# Reading a Cysteine-Rich Basic Surface: A Study in Antibody Contacts

How can a binder hold a surface that is strongly basic in places, greasy in others, and lined with backbone that wants hydrogen-bonding partners? That is the problem here. The target is a transcription elongation factor from Thermoprotei, perhaps only one domain of it. Its site brings together positive residues (R36, K54, K98, K99), a few acids (E39, E96), nonpolar side chains (I56, L62, F85, L93, I95) and a stretch around S58, N59 and C60. A good partner must bury the nonpolar parts without leaving charges unmatched.

The binder is an antibody Fv. Its residues always carry HC (heavy chain) or LC (light chain); residues without a prefix belong to the target. Numbering runs sequentially along each chain. Structures and outcomes alike are computed: binding is estimated from predicted interfaces, and nothing has been measured.

Target: MGKVFLVGDSLGRRRRGRRIRPRPKRKLPEIFQCPRCGEETVSVSKDKKLGVIKVICSNCGLSYQFEPNPYLHPVDYYSRFIDKFEESATGGLSIESKKVST

Starting design: VH: EVKLQESGGGLVQPGGSMKLSCVASGFDISDAFLSWVRQSPEKGLEWVAEIKNKDLNYATHYAESVKGKFIISRDDSKSRLYLQMNSLRAEDTGIYYCVLREGKIPMQDYWGQGTSVTVSS VL: DIQLTQSPAFMAASPGEKVTITCSVSSSSSSSSVHWYQQKSETSPKPWIYGTNNLASGVPVRFSGSGSGTSYSLTISSMEAEDAATYYCQQLRRGHTTFGGGTKLEIK

Backbone model:
Amino acid sequence: MGKVFLVGDSLGRRRRGRRIRPRPKRKLPEIFQCPRCGEETVSVSKDKKLGVIKVICSNCGLSYQFEPNPYLHPVDYYSRFIDKFEESATGGLSIESKKVST
Amino acid sequence: EVKLQESGGGLVQPGGSMKLSCVASGFDISDAFLSWVRQSPEKGLEWVAEIKNKDLNYATHYAESVKGKFIISRDDSKSRLYLQMNSLRAEDTGIYYCVLREGKIPMQDYWGQGTSVTVSS
Amino acid sequence: DIQLTQSPAFMAASPGEKVTITCSVSSSSSSSSVHWYQQKSETSPKPWIYGTNNLASGVPVRFSGSGSGTSYSLTISSMEAEDAATYYCQQLRRGHTTFGGGTKLEIK
């Protein structure tokens, strides 16, 4: 089972000057901004059948897959997703298309 | 090369029904979002409906103008997208494009050549 | 509902002129972006600019896109005859896609 990412963790209420450990709460999906469409619709999930982490924008469909790493959090996969987008966007505007402009 | 080919258009009477089909070749559509967009001189380009992929449970979205009348569906094993159109009216007349939105960069929206639908007595 | 209003609806430009086409969005999220499509007579629309300012593959560098919030534009730094076409802006929000009304650009 992949890591369930958290958005804005809910902390338990403190009791009378002592800290109590927060009880586990239903995890809220952590949602990120899509670099392609601009909407806050990017989520990180584990595909158990394929054994990969899927990062997908539910609005426009931009998606990448990553190998699971037990030390990475959803925000780390989101960072890799952004890197992949920027890398691909630069490659999509290759030097060849700039030279063909005249 | 990704290629989309629509079929099923033609002339239909008001109140009638028609089913459009689109076949994709050169691409595995299973991860793509698929949609129908229509075009008329009066309204220009008008999005009609979209169906998401398996990861999003094939969720469907419809333009308000067609909600309750049209049904979008897909068959990934046959590389096909469908649009069932019911209770057709004159304002549904136009060229209907099959559109595939790829999830990789650069943005690659693939459009078919369109199939003509005319709703007329 | 989101509405996209393009301006102008029609425009003619001489070779070498700078062309600017605008797209106004009726409501914004601070994170929005706009896509642009080029359509020539008798053909289907082609992706042209995505994510506001990224050129699609094969698009000449004389094209650029900009904007944020509710105001977006497509600019041609120097008009060429092959740029005559209809341009549509588009936004995908809240599970819906919306197109602008189009700008028909002709060469003088």

## The heavy-chain loops over the target strands

Starting from this design, what happens with HC N53Y + HC D55Y in CDR-H2, HC G103F in CDR-H3 and LC S29K in CDR-L1?

Predicted binding is weaker, so the starting design remains the running best. In it, HC D55 forms a salt bridge with K54, though it also sits near the acidic D47. HC G103 pairs backbone to backbone with S63, while HC N53 and LC S29 only graze I56 and E39. The variant has no reliable modelled placement, so its new contacts can't be read. Losing the negative charge opposite K54 may contribute, but the four mutations aren't separated.

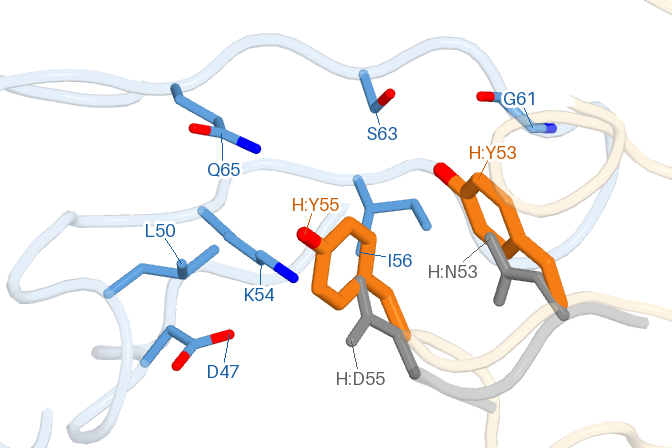
Close-up of HC D55Y and HC N53Y laid onto the earlier design's pose, with the old side chains gray, the new ones orange and target residues, including D47, K54 and I56, blue. Here and below, any dashes link polar atoms that lie close in one sampled model; the text follows the consensus of the predictions, so the two can differ.

Now take HC G103V alone, at the same CDR-H3 glycine. Does a modest nonpolar side chain help?

Predicted binding is stronger, and HC V103 is carried forward. The backbone pairing with S63 survives, and the new side chain lies against G61 and S63. The pose also shifts: HC K104 and HC I105 gain backbone hydrogen bonds to Y64 and R36, while HC F33 loses its contact with S58, HC I105 leaves S88 and LC L55 leaves L93. A likely reason is that valine adds nonpolar contact where glycine had no side chain to offer.

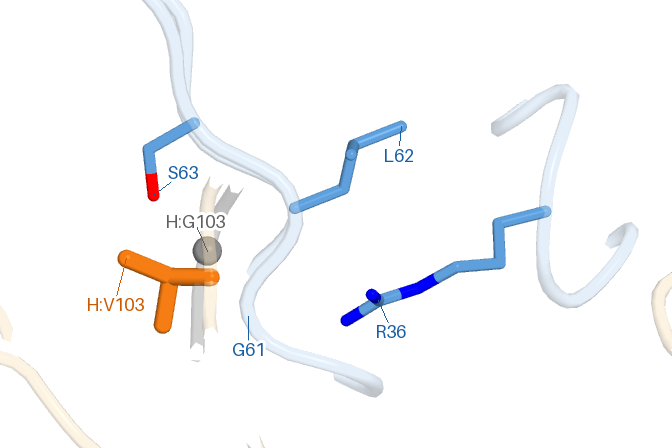
Close-up of HC G103V with target residues R36, G61, L62 and S63.

## The light-chain edge and the CDR-H1 aromatic

What does LC R94L do, swapping a long, charged CDR-L3 side chain for a nonpolar one?

Predicted binding is weaker, and the running best keeps LC R94. The arginine only skims E39 and N59, and LC L94 even gains a backbone hydrogen bond to N59. But the pose shifts: HC I105 gains contact with L62, F85 and S88, while HC R101 loses its side-chain hydrogen bond to the backbone of C60 and HC V103 loses S63. The losses in CDR-H3 probably outweigh the gains.

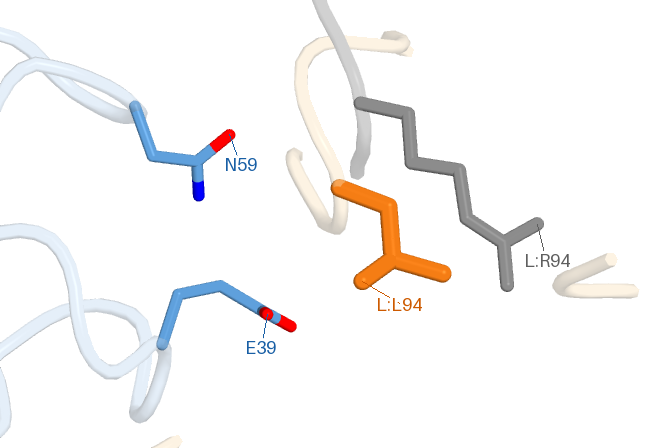
Close-up of LC R94L with target residues E39 and N59.

Consider a variant with HC F33Y in CDR-H1, LC S29V in CDR-L1, and LC R94F + LC G95D in CDR-L3. Does it gain or lose?

Predicted binding is much weaker, and none of the four mutations is kept. Before the change, HC F33 rests against C60 and G61, and LC G95 makes a backbone hydrogen bond to N59. LC R94 has only light contact, and LC S29 has none that lasts. No trustworthy pose emerges for the variant. Tyrosine's added polar group may suit the HC F33 contact poorly, but any of the four could be responsible.

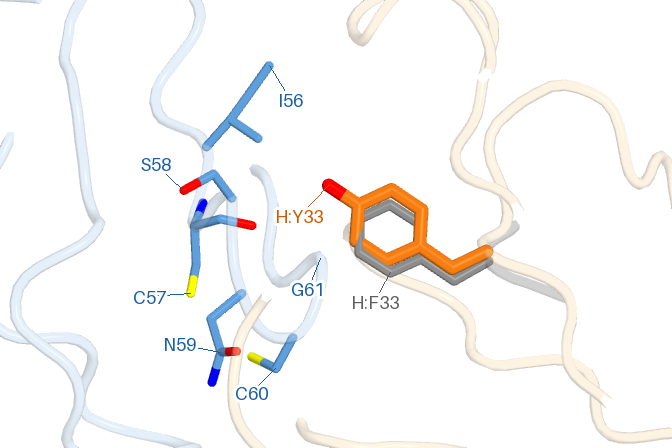
Close-up of HC F33Y laid onto the earlier design's pose, with target residues including S58, C60 and G61.

## Charged side chains around the cysteines

HC R101 in CDR-H3 sits near the positive R36. Would HC R101D, which reverses the charge, be an improvement?

Predicted binding is much weaker, and HC R101 stays. Although the arginine is close to a like charge, its side chain also hydrogen-bonds to the backbone of C60. The mutated loop can't be placed with confidence. The shorter aspartate probably can't replace what the long arginine does at C60, and this single mutation ties the loss to this position.

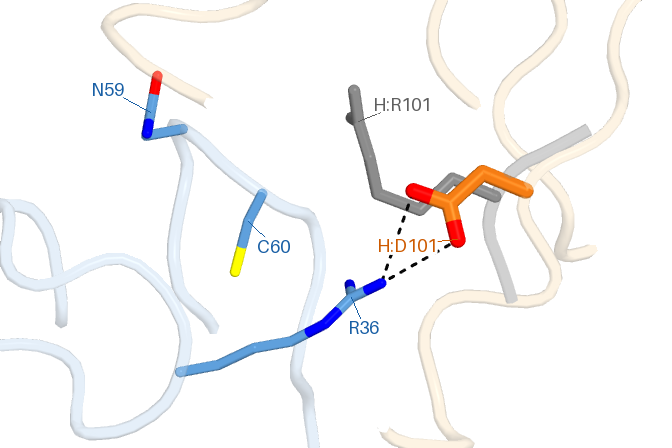
Close-up of HC R101D with target residues R36, N59 and C60.

What about HC K52I in CDR-H2, HC K104D in CDR-H3, LC S31T in CDR-L1 and LC R94K in CDR-L3, all together?

Predicted binding is much weaker, and the running best is unchanged. There, the side chain of HC K52 hydrogen-bonds to the backbone of S58 and N59. HC K104 uses its own backbone to reach Y64 and lies along V100, LC S31 touches Q33 and bonds to the backbone of G38, and LC R94 has only passing contact. With no dependable model of the variant, the contacts don't show which replacement does the harm.

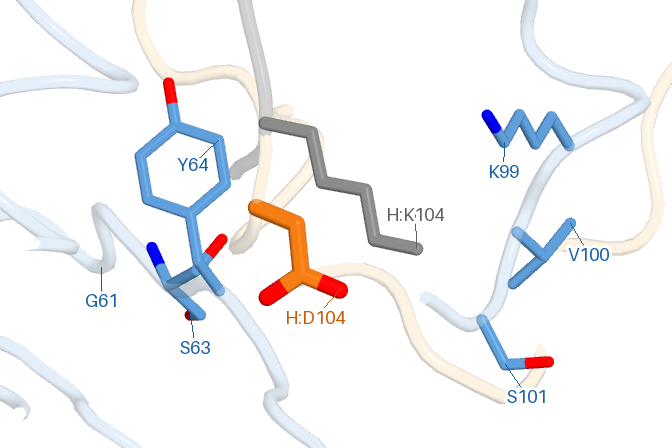
Close-up of HC K104D laid onto the earlier design's pose, with target residues including Y64, K99 and V100.

And HC K52D in CDR-H2, combined with LC S29T + LC S32D in CDR-L1 and LC R93F in CDR-L3?

Predicted binding is much weaker, and all four are dropped. LC R93 lies against the acidic E39, and LC S32 brushes C37, G38 and E39. HC K52 holds the backbone of S58 and N59, while LC S29 has no steady contact. The variant's own pose is too uncertain to interpret. One plausible cost is electrostatic: phenylalanine removes a positive charge beside E39 while LC D32 brings a negative one nearby. HC K52D is not isolated here.

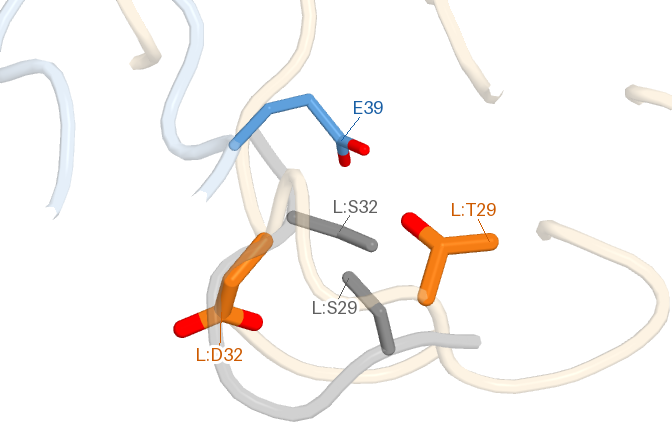
Close-up of LC S32D and LC S29T laid onto the earlier design's pose, with target residue E39.

## Position 52 and the CDR-L3 contact

HC K52E, made alone, turns a positive side chain in CDR-H2 negative. What does it do?

Predicted binding is stronger, and HC E52 joins the running best. This is instructive, because the direct contacts get poorer: HC K52 hydrogen-bonds to the backbone of S58 and N59, whereas HC E52 merely skims S58. Elsewhere, LC R94 gains contact with S58 and a side-chain hydrogen bond to its backbone, while LC G95 loses its backbone bond to N59. The contacts don't fully explain the gain; a negative charge may simply suit this largely basic target better.

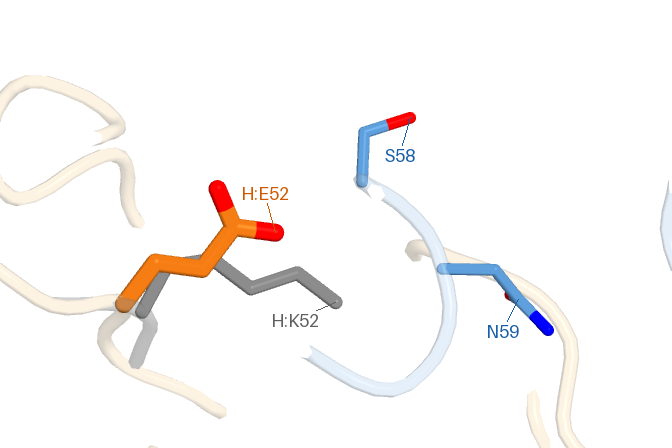
Close-up of HC K52E with target residues S58 and N59.

Next comes LC L92M in CDR-L3, one nonpolar side chain for another. How much can that matter?

Predicted binding is much weaker, so LC L92 stays. Both residues make a backbone hydrogen bond to N59, but leucine also lies against C60 and methionine does not. The pose shifts as well: HC R101 loses its packing at C60, and HC K104 and HC I105 lose their backbone bonds to Y64 and R36, despite new contacts from HC I105 to Y64 and F85. Leucine's more compact shape probably suits this spot better.

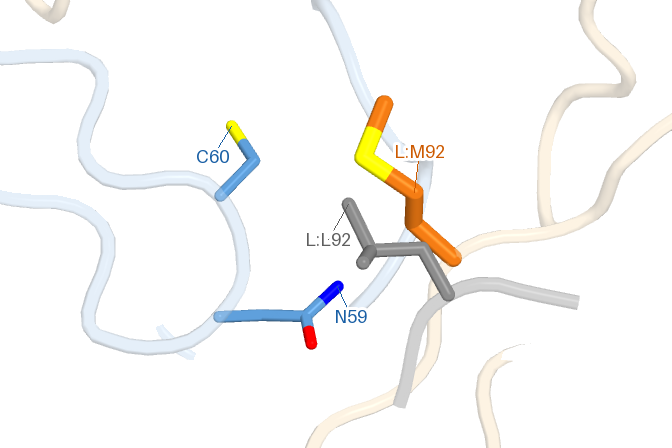
Close-up of LC L92M with target residues N59 and C60.

## The CDR-H3 tip and the far helix

HC V103E puts a charged side chain where the running best has valine. What follows?

Predicted binding is much weaker, and HC V103 is retained. The valine lies against G61 and S63 while its backbone pairs with S63. No pose of the glutamate variant can be trusted, so the fate of those contacts is unknown. A charged group is likely a poor substitute for a nonpolar one in this packed spot.

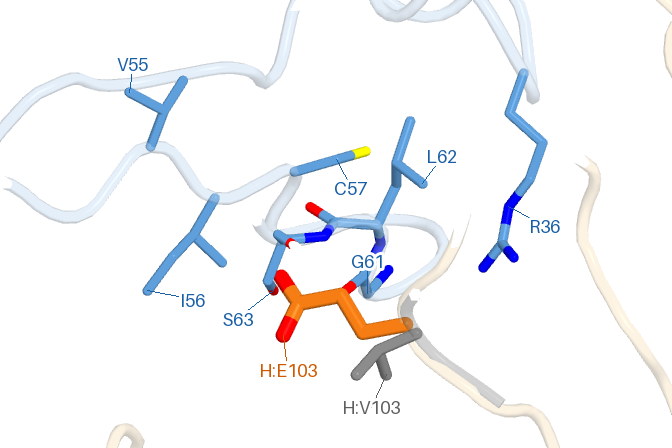
Close-up of HC V103E laid onto the earlier design's pose, with target residues including R36, G61 and S63.

Three CDR-H3 mutations, HC K104T + HC I105V + HC Q108E, now arrive with LC Y50W in the light-chain framework. What is their joint effect?

Predicted binding is stronger, and all four are carried forward. HC T104 keeps the backbone bond to Y64 and adds contact with Y64 and a hydrogen bond to K98. HC V105 keeps its backbone bond to R36 and reaches L93 and S94. HC E108 has only slight contact with S94. LC W50 stays on R36 and adds F85, and HC F27 and HC Y110 now meet I95. The wider nonpolar contact probably helps, but nothing isolates the share of any one mutation.

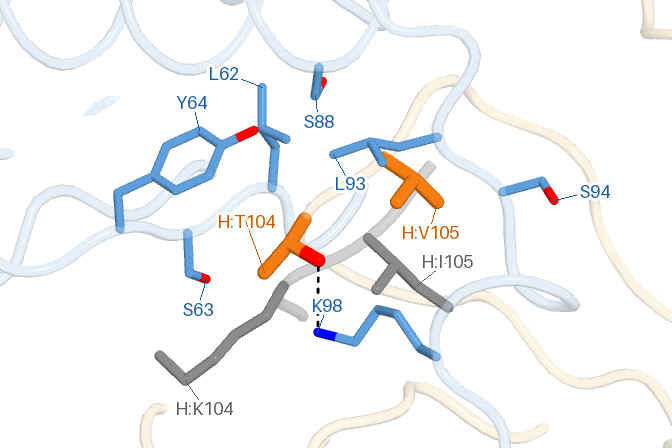
Close-up of HC I105V and HC K104T with target residues including Y64, L93, S94 and K98.

Does the running best tolerate HC F27L in CDR-H1, HC L56V in CDR-H2, HC T104Y in CDR-H3 and LC S31D in CDR-L1?

Predicted binding is much weaker, and the four are set aside. Beforehand, HC F27 rests on I95, HC L56 covers I56 and S58, and HC T104 engages Y64 and K98; LC S31 only grazes its neighbors. The variant can't be placed reliably. Tyrosine's greater bulk at position 104 is one possible problem, but the loss can't be assigned.

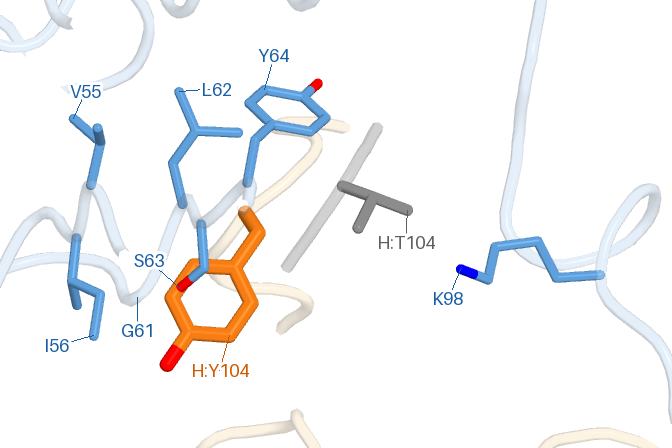
Close-up of HC T104Y laid onto the earlier design's pose, with target residues including S63, Y64 and K98.

## Returning to CDR-H2, CDR-L3 and the light-chain loops

HC E52K restores the original lysine in the newer background. Is lysine now welcome?

Predicted binding is weaker, and HC E52 remains. Lysine regains its side-chain hydrogen bond to the backbone of S58, and LC G95 regains its backbone bond to N59. In exchange, HC M107 loses C60, LC S33 loses its bond to the backbone of C37, and LC W50 loses R36. The result agrees with the earlier swap, and again an unfavorable positive charge is a possible reason.

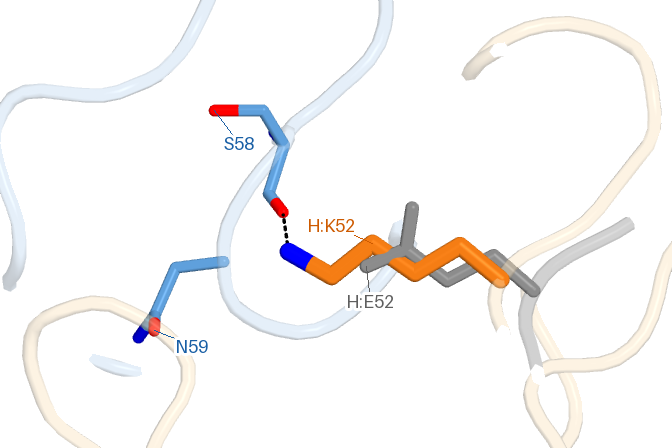
Close-up of HC E52K with target residues S58 and N59.

What does LC N53S do in CDR-L2?

Predicted binding is essentially unchanged, and the running best keeps LC N53. Neither asparagine nor serine makes a steady contact with the target, which is probably why the swap matters so little.

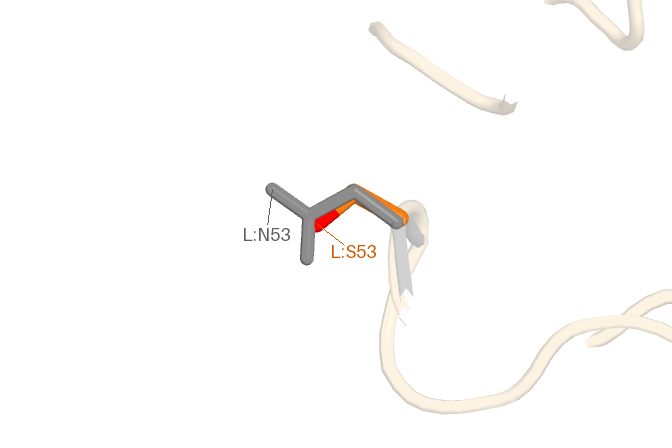
Close-up of LC N53S, with no target residue close enough to be drawn.

LC L92M can be asked again, now that the surrounding interface differs. Is the answer the same?

Predicted binding is weaker, though the drop is smaller than before, and LC L92 stays. Methionine keeps the backbone bond to N59 and the contact with C60, but loses leucine's packing on N59. HC V105 also loses L93. Both tests fit the idea that leucine's shape is preferred here.

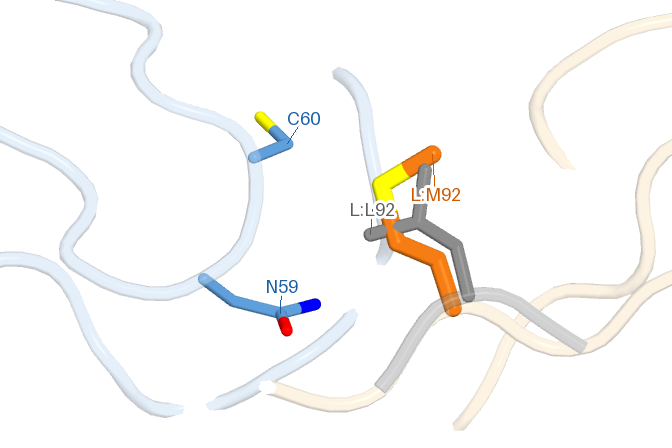
Close-up of LC L92M in the newer background, with target residues N59 and C60.

How does LC S33N in CDR-L1 compare with its parent?

Predicted binding is about the same, and LC S33 is kept. Asparagine preserves the side-chain hydrogen bond to the backbone of C37 and adds packing on that residue, while LC S32 gains a hydrogen bond to E39. These extra contacts bring no clear predicted benefit, and the contacts alone don't say why.

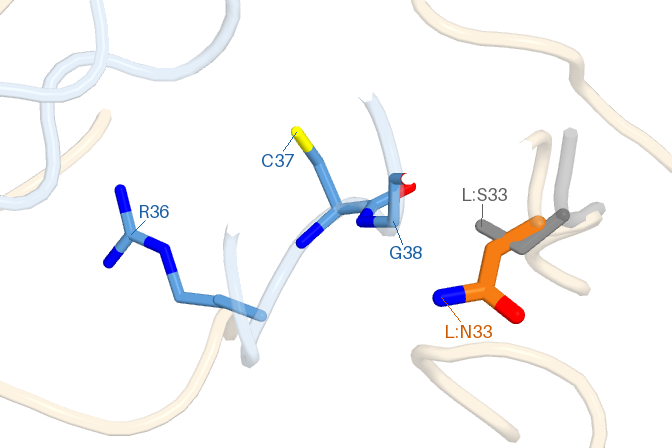
Close-up of LC S33N with target residues R36, C37 and G38.

HC L56I, in CDR-H2, keeps the same atoms but moves the branch. Does shape alone count?

Predicted binding is weaker, and HC L56 remains. Both side chains rest against I56 and S58, so the listed contacts don't explain the loss. A difference in fit between the two shapes is a reasonable guess.

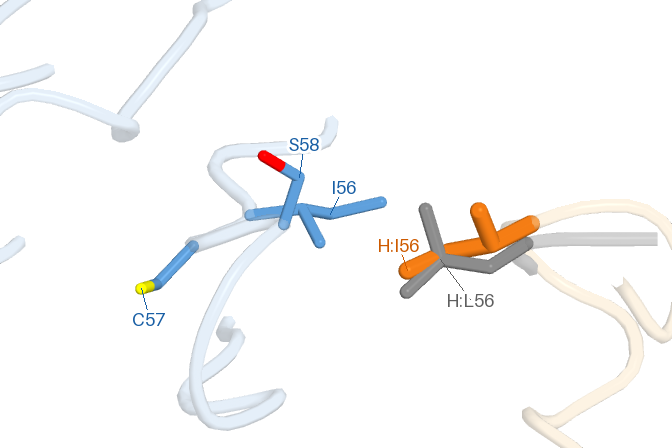
Close-up of HC L56I with target residues I56, C57 and S58.

Finally for these loops, what is the effect of HC L56M in CDR-H2, HC E102D in CDR-H3, LC H35Q in CDR-L1 and LC R94L in CDR-L3?

Predicted binding is much weaker, and the running best stands. HC M56 loses I56. HC D102 keeps the backbone bond to R36 but loses the salt bridge and packing that HC E102 has with K98, perhaps because aspartate is shorter. LC L94 keeps its backbone bond to N59 but gives up both S58 contacts, and LC Q35 grazes R36 just as histidine did. HC F27 and HC V105 also lose their contacts with I95, L93 and S94. The blame can't be divided among the four.

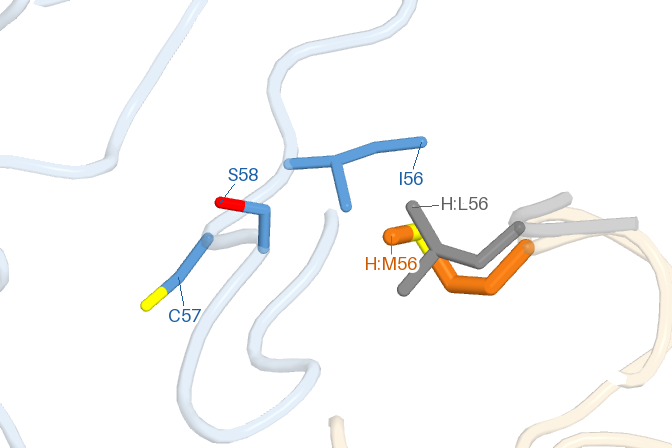
Close-up of HC L56M with target residues I56, C57 and S58.

## The assembled interface

The overall best is the running best that carries HC G103V + HC K52E + HC K104T + HC I105V + HC Q108E + LC Y50W. Its predicted binding is much stronger than the starting design's, and its modelled interface is confident.

Overall best design: VH: EVKLQESGGGLVQPGGSMKLSCVASGFDISDAFLSWVRQSPEKGLEWVAEIENKDLNYATHYAESVKGKFIISRDDSKSRLYLQMNSLRAEDTGIYYCVLREVTVPMEDYWGQGTSVTVSS VL: DIQLTQSPAFMAASPGEKVTITCSVSSSSSSSSVHWYQQKSETSPKPWIWGTNNLASGVPVRFSGSGSGTSYSLTISSMEAEDAATYYCQQLRRGHTTFGGGTKLEIK

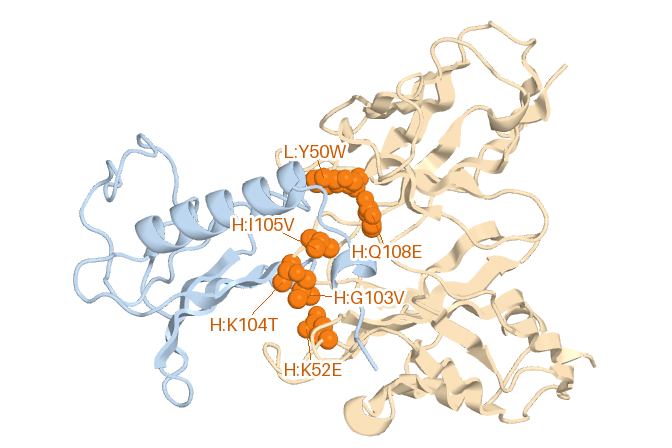
The whole final complex, with the target pale blue, the binder pale orange and the side chains that differ from the start shown as orange spheres.

## What this target wants from a binder

The predictions favor a CDR-H3 that does several jobs at once. Position HC 101 wants a long, positive arginine that can reach the backbone of C60, even with R36 nearby. HC 103 favors a small nonpolar side chain against G61 and S63: valine beats glycine, and glutamate does badly. Phenylalanine there was tried only in company, so its own effect is open. HC E102 pairs with K98, and HC T104 and HC V105 extend the contact to Y64, K98, L93 and S94, though their individual value is untested.

In CDR-H2, glutamate is preferred to lysine at HC 52 in both backgrounds tested, despite making fewer direct contacts. Leucine is the safest choice at HC 56, and an acid at HC 55 makes sense opposite K54, though its replacement was never tested alone.

On the light chain, leucine is favored over methionine at LC 92, and arginine over leucine at LC 94. A positive residue at LC 93 matches E39, and a broad aromatic at LC 50 can cover R36 and F85, but neither has been isolated. LC 33 and LC 53 look tolerant of the small polar swaps tried.

What should be avoided, on these predictions, is an acid at HC 101 or HC 103 and a lysine at HC 52. It is also unwise to judge a mutation by counting its own contacts: some of the clearest predicted changes come with shifts elsewhere in the interface.